User: Which surface of this alphaproteobacterial hotdog fold thioesterase does the antibody Fv cover?
Target: MSRIADGRFPQPPMAGMLGFHLVEVGYGTALFEGVAGPAHLNALGGVHGGFALALVDSACGCAGHSTLAAGEAYTTVETKANLTRPIPTDGTPVQCTGTVVTRGRKLIVVEAKLTLPDGKVAAVGTSTLIVL
Starting Fv: VH: QVQLTESGPGLVAPSQSLSITCTVSGFTPTRYGDHWVRQPPGKGLEWLVVILSNGNKFYNSALKSRLSISKDNSKSQVFLKMNSLQTDDTAMYYCARYYFIEYWGQGTTLTVSS VL: DIELTQSPATLSVTPGDSVSLSCRASQSVYGFLHWYQQKSHESPRLLIKYAEFLDSGIPSRFSGSGSGTDFTLSINSVETEDFGMYFCQQDWDPRYTFGGGTKLEIK

Predicted complex (target, then binder):
């Protein structure tokens, strides 16, 4: 079994550098939580779209990874996000859930939603993973 | 608003087991974590355990062999059990729920005394 | 488990003084470090979240800084209601840990 014996799933190393971390993993699901700050701003004073895209990519990748059998690996083929609301920079966290839509033999299609504490959606996305 | 209330036995003899209940009222989100934290008199906070909304559990490594956590979603209750109590387990026991922000109970005192 | 070491253990000051409290983590927690205040007979109260952000309702004389392993809570011009215990806490790892605390007391 590829899961940690105490139910913990390892943090992706890049996540901490980008300001988010893995909070929850299930079969075909993953939840990340992140906080944007001054280092995430674009030149216009809003949160860079790359922050949301990285969360979508990480949530989708982890959700897909959770469906792999022993010995399987994966790589991301495509990740896309539509940014629908501003992300706060005042220490208010955001959550991104990834949910596997289709787990085929070679392709895994995953969707993600980035939500604010009030439940409103700040981004939606999809990712396609290939099983190696 | 989320409100948490701990209830427990108050006084327990050494070598017995502790059972404490946390009752949570108010909004129940789809994703959250329920924690237990204790504080011995005059000392700092010690995190004990969490149960996530999906059932995943994480334990303080030093105490794992003596702790269990469970919940009853139909009653909005979270349960802490600790075995083999000793006098140094005397503390205030708090439950807390994390959902974007933390909500803390008022705590319940456990005294382990002969 | 990630150890958090707070220093000093006790800080004795006069109201109006400015102070800094230190928290050091045994491994990087990035920005996932929080500060709590606890007054006598009360539950802990969140002051600073994610190293640098004031929680709602916290006076601006409080500030936080740091990332990785070294973090600082600063209080500019201590007021009488600020005396009590201060704890750092990390949630980078799902097994949370608290620092041992710093007692801020009147000189």

Advisor: It covers the strand from F20 to E24, nearby L31, E33 and Q95, a helical patch at G16 and M17, and loops around G91 and P117. Numbering runs sequentially along each chain. All structures here are computed, as is every verdict on whether binding rises, falls or holds. Each mutant is compared with the template, the best design so far.

User: Light-chain F53 rests against the target's D90 and G91. Is F to T at position 53 a predicted upgrade?

Advisor: No, a large downgrade, and the mutant cannot be placed reliably on the target. Glycine leaves the backbone exposed for a flat ring to lie on, and a short, branched threonine probably cannot cover it.

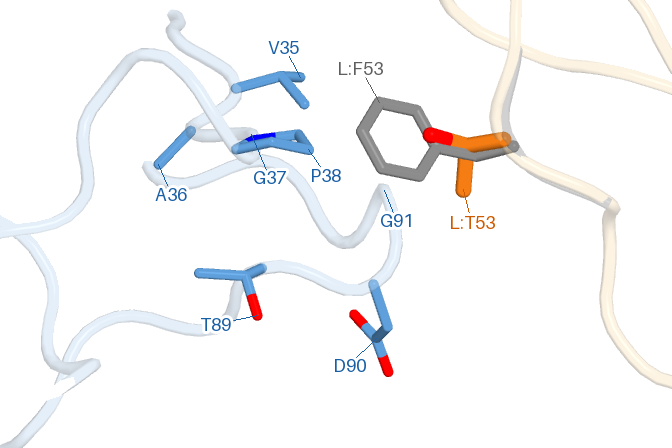
Light-chain F to T at position 53, laid onto the template's pose near target D90 and G91, with the old side chain gray, the new one orange and target residues blue. Dashes in these pictures mark polar contacts in a single prediction; only those that persist from model to model count as bonds in the text.

User: Heavy-chain N56 only grazes target V25. Would N to A at position 56 be expected to raise or lower binding?

Advisor: Neither; it likely stays about the same. Alanine touches target S2, and the asparagine apparently had little to lose. The template stays.

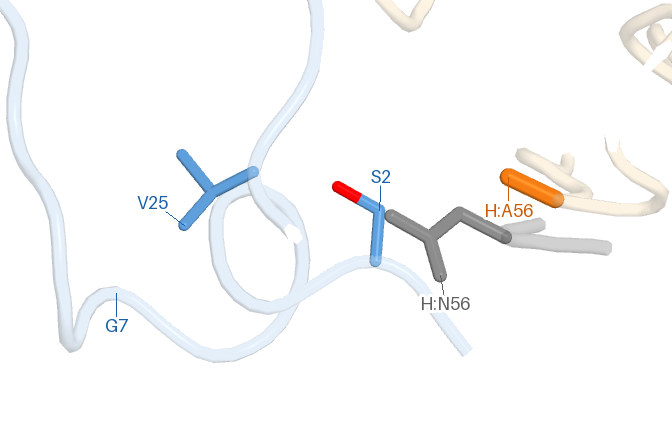
Heavy-chain N to A at position 56, near target S2 and V25.

User: Heavy-chain R31 leans on target L31. What do you expect R to N at position 31 to do to binding?

Advisor: Probably strengthen it. Asparagine keeps that contact and hydrogen-bonds to target Q95 through both backbone and side chain, while heavy-chain F100 gains contact with target L116. A compact amide may fit here better than a long, charged arm. This becomes the template.

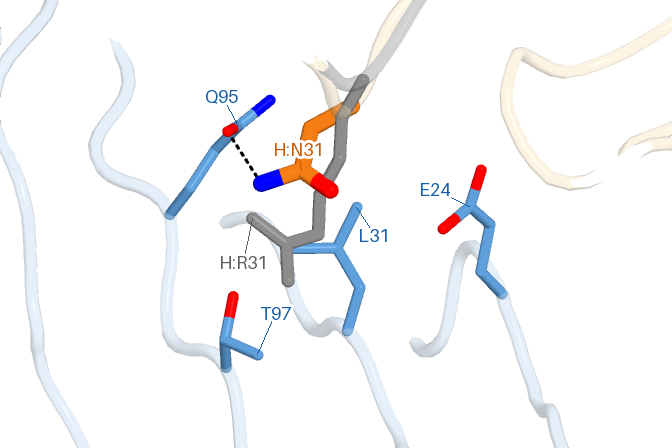
Heavy-chain R to N at position 31, near target L31 and Q95.

User: Heavy-chain F100 nestles against target P93, V94, Q95, L116 and P117. Would you anticipate weaker binding from F to S at position 100?

Advisor: Yes, weaker binding is predicted. Serine makes no lasting contact, and heavy-chain Y98 lets go of target E33. Heavy-chain N56 gains a bond to target E24, but light-chain D91 ends up near the like-charged E33. The ring probably both fills a largely nonpolar patch and steadies its neighbours.

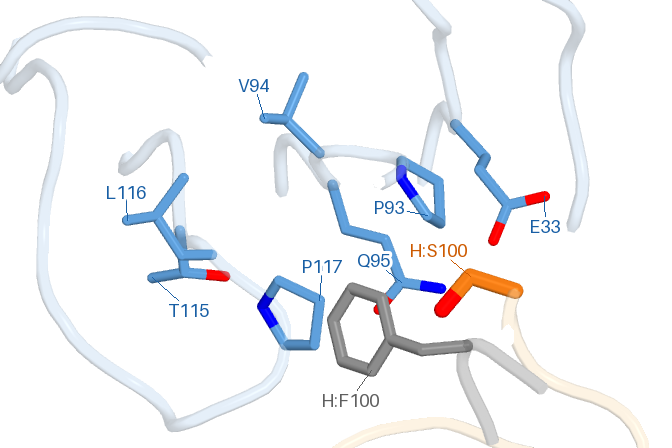
Heavy-chain F to S at position 100, near target P93, Q95, L116 and P117.

User: Heavy-chain F58 sits on target I4 and A5. Would F to Y at position 58 make the binder better?

Advisor: Probably not; it looks unchanged. Tyrosine keeps those contacts and also reaches target S2, so the shared ring seems to be what counts. The template keeps phenylalanine.

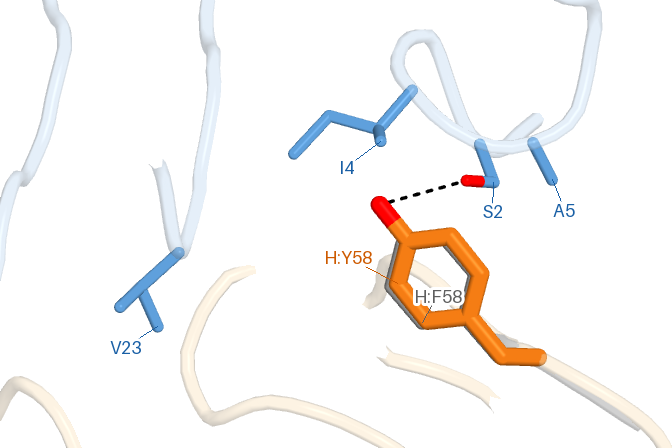
Heavy-chain F to Y at position 58, near target S2, I4 and A5.

User: The next mutant combines N to M at heavy-chain position 54, F to Y at light-chain position 53 and P to N at light-chain position 94. The old residues respectively touch target E24, cover D90 and G91, and brush I4. Is this a predicted upgrade?

Advisor: Yes, an upgrade, and all three substitutions enter the template. Heavy-chain M54 spreads over target E24, V25, T29 and A30, and the heavy-chain backbone from 53 to 56 hydrogen-bonds to E24. Light-chain Y53 covers the same loop as before. Light-chain N94 bonds to the backbone of target L22 and V23, as proline cannot, though light-chain D91 loses its backbone bond to target H21. Closer pairing along this strand may explain the gain, but this mutant alone cannot assign the credit.

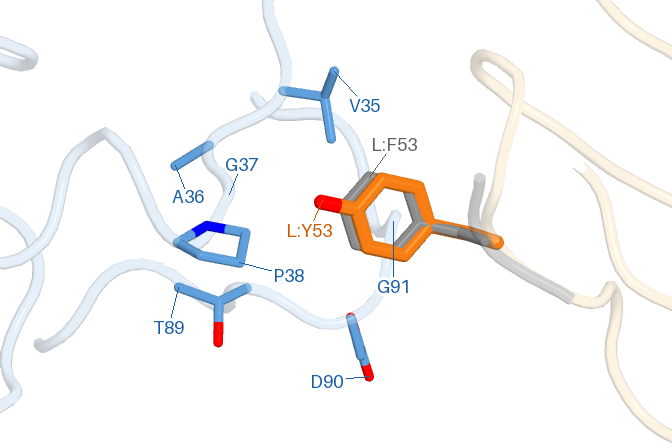
Light-chain F to Y at position 53, near target D90 and G91.

User: In the light chain, Y30 covers target G16 and M17, F32 lies on G19, F20 and H21, and Y50 bonds to E33 while touching V35 and P93. Would Y to Q at position 30, F to Y at position 32 and Y to T at position 50 together be expected to raise or lower binding?

Advisor: Lower it, most likely, and by a lot. Y32 adds bonds to the target backbone at G19 and E33, but Q30 retains only G16 and T50 only V35. Heavy-chain F100 also slips off target P117. Losing two rings plausibly outweighs the new bonds, though no substitution is isolated.

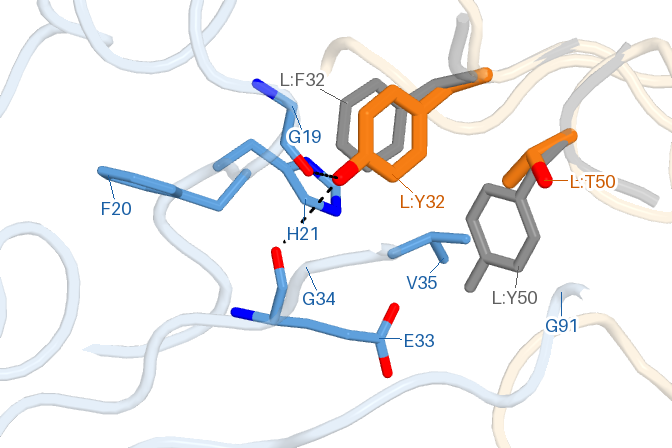
Light-chain F to Y at position 32 and Y to T at position 50, near target G19, H21, E33 and V35.

User: Heavy-chain K57 skims target S2 and A5, light-chain Y50 holds E33, V35 and P93, and light-chain Y53 covers D90 and G91. What do you expect from K to H at position 57, Y to D at position 50 and Y to T at position 53 together?

Advisor: Probably far weaker binding, with no dependable pose. Threonine at light-chain 53 has already fared badly alone, and aspartate at 50 would bring a negative charge toward target E33. Both are plausible causes, while the histidine's share is unknown.

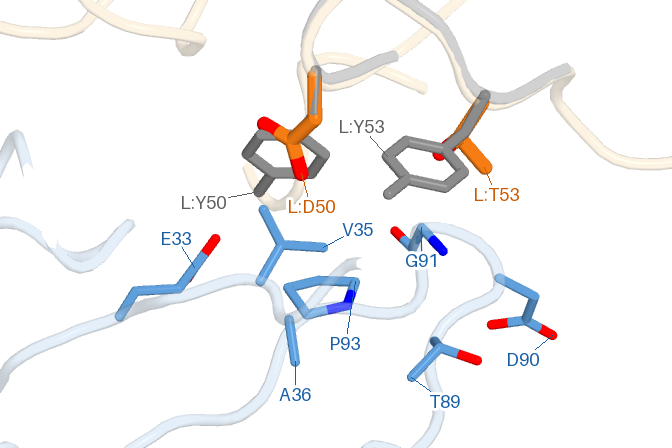
Light-chain Y to D at position 50 and Y to T at position 53, laid onto the template's pose near target E33, D90 and G91.

User: Heavy-chain M54 spans target E24, V25, T29 and A30. Would you anticipate weaker binding from M back to N at position 54?

Advisor: Yes, the prediction is weaker. Asparagine bonds to E24 but leaves the rest uncovered, and heavy-chain S53, G55 and N56 lose their backbone bonds to E24. This isolates a contribution from methionine, whose flexible, nonpolar side chain probably seats the whole loop.

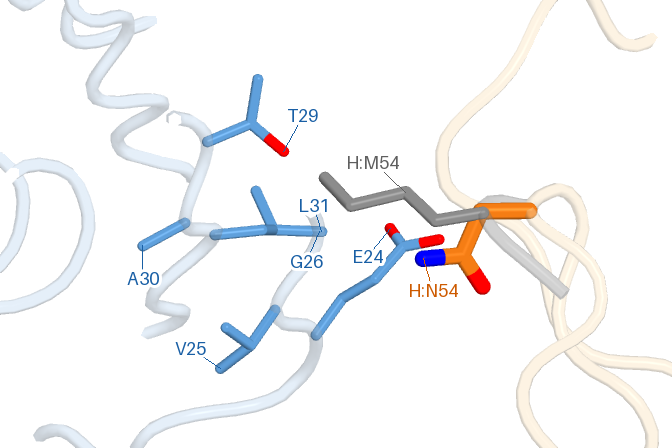
Heavy-chain M to N at position 54, near target E24, V25, T29 and A30.

User: Beside M54 on that patch, heavy-chain N56 now touches target S2 and bonds to E24 and V25, while light-chain D91 hardly meets H21. Would combining M to N at position 54, N to A at position 56 and D to S at position 91 make the binder better?

Advisor: Probably not; it looks far worse. Heavy-chain N54 and A56 reach only E24, and light-chain S91 still just skims H21. Heavy-chain G55 loses its bond to E24, and F100 loses target P117. Removing methionine likely explains part of the drop, but the other substitutions' shares cannot be separated.

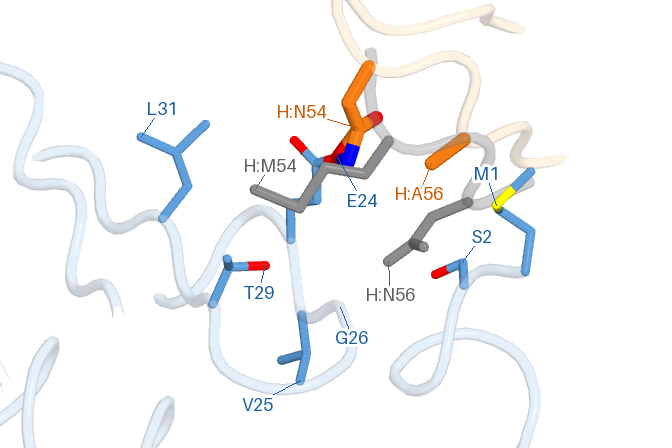
Heavy-chain M to N at position 54 and N to A at position 56, near target E24, V25 and T29.

User: Heavy-chain S53 bonds to target E24 through its backbone. Is S to R at position 53 a predicted upgrade?

Advisor: No, more of a sidegrade. Arginine keeps the backbone bond and adds a bond to target T97, but heavy-chain M54 loses target V25 and light-chain N94 no longer packs against V23. The gains and losses may cancel. Serine stays.

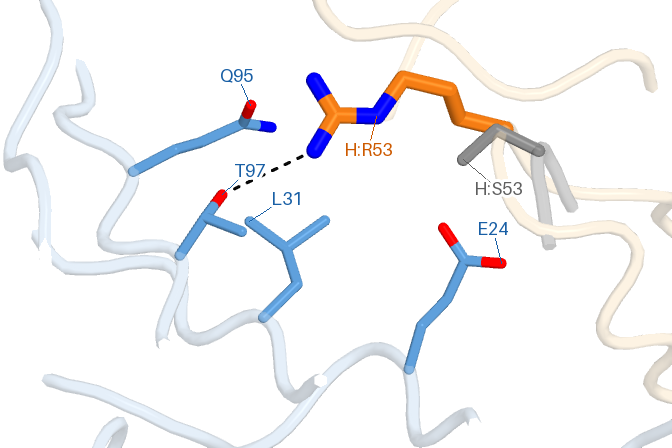
Heavy-chain S to R at position 53, near target E24 and T97.

User: In this template, heavy-chain N31 only brushes target Q95 and T97. Would N to S at position 31 be expected to raise or lower binding?

Advisor: Neither; it likely holds steady, and asparagine stays. Serine lightly touches target L31 and Q95. The earlier bonds to Q95 have already faded, so a small polar residue seems sufficient.

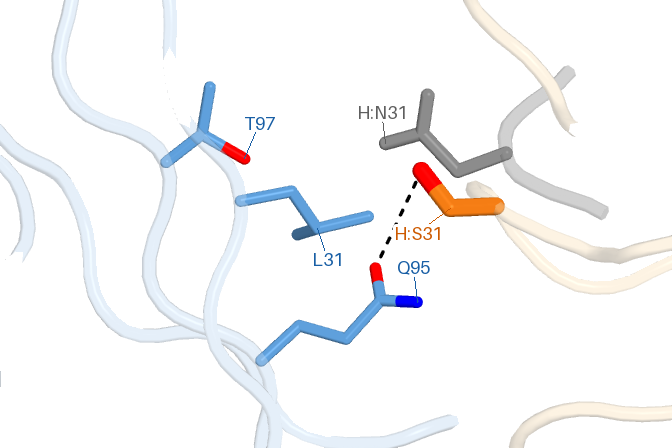
Heavy-chain N to S at position 31, near target L31, Q95 and T97.

User: Light-chain D91 makes only glancing contact with target H21. What do you expect D to I at position 91 to do to binding?

Advisor: Probably weaken it greatly. Isoleucine presses on H21, and light-chain W92 gains a backbone bond to target Q11, yet heavy-chain G55 and N56 lose theirs to E24. The local contacts don't explain so large a drop; the branched side chain may shift how the Fv sits.

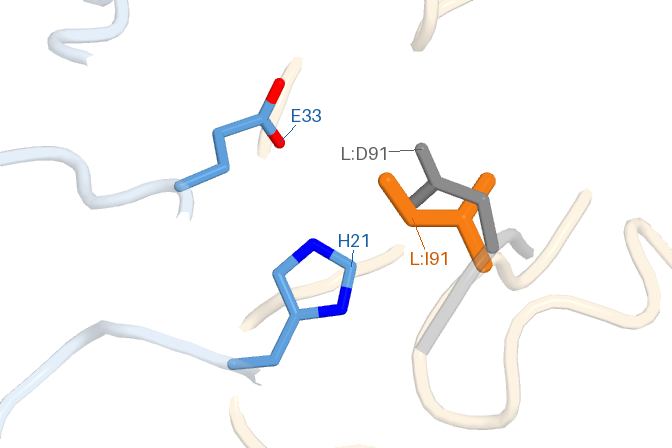
Light-chain D to I at position 91, near target H21 and E33.

User: Heavy-chain N56 touches target S2 and bonds to E24 and the V25 backbone. Would you anticipate weaker binding from N to S at position 56?

Advisor: No, comparable binding is predicted. Serine gives up S2 and V25 but keeps the backbone bond to E24 and adds one from its hydroxyl, which may compensate. The template stays.

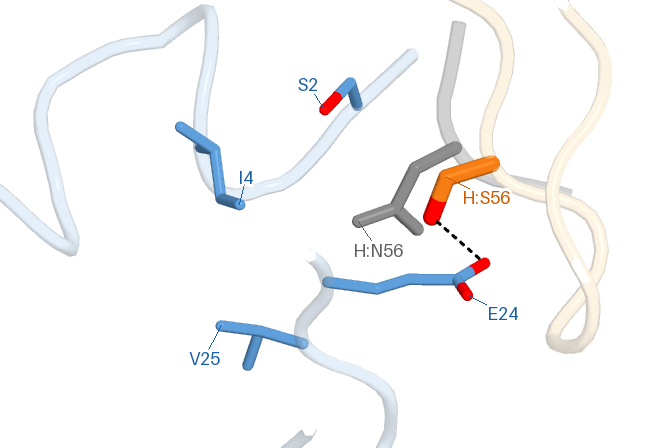
Heavy-chain N to S at position 56, near target S2, E24 and V25.

User: Which design comes out best overall?

Advisor: The best carries R to N at position 31 and N to M at position 54 in the heavy chain, with F to Y at position 53 and P to N at position 94 in the light chain. It is predicted to bind far better than the start, with a confidently modelled interface.
Final Fv: VH: QVQLTESGPGLVAPSQSLSITCTVSGFTPTNYGDHWVRQPPGKGLEWLVVILSMGNKFYNSALKSRLSISKDNSKSQVFLKMNSLQTDDTAMYYCARYYFIEYWGQGTTLTVSS VL: DIELTQSPATLSVTPGDSVSLSCRASQSVYGFLHWYQQKSHESPRLLIKYAEYLDSGIPSRFSGSGSGTDFTLSINSVETEDFGMYFCQQDWDNRYTFGGGTKLEIK

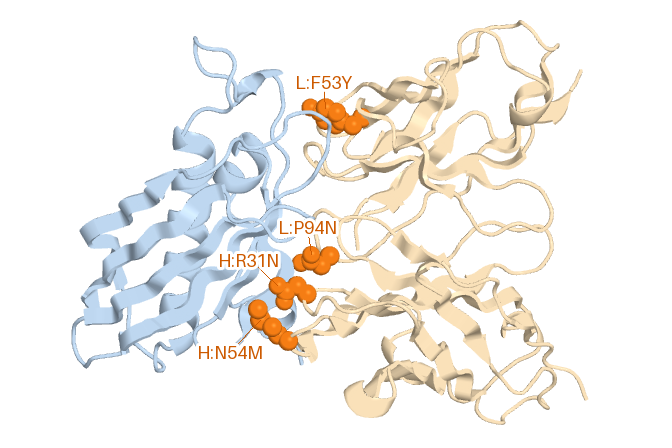
The whole final complex, with the target pale blue, the binder pale orange and side chains that differ from the start as orange spheres.

User: So what does this target want from a binder?

Advisor: The predictions favor aromatic rings at heavy-chain 100, against the target's P93 to P117 patch, and at light-chain 53, over D90 and G91. They also favor methionine at heavy-chain 54, with the surrounding backbone bonded to target E24. Light-chain Y30, Y50 and N94 look worth keeping, though they change only in combinations. The modelled interface also rests on light-chain F32 and W92 around target H21, and on heavy-chain Y98 at E33.

There is more freedom in the heavy chain, where 31 and 56 accept small polar residues, 53 takes serine or arginine, and 58 takes phenylalanine or tyrosine. The predictions argue against shrinking the central rings, placing isoleucine at light-chain 91 and, more tentatively, adding negative charge beside target E33.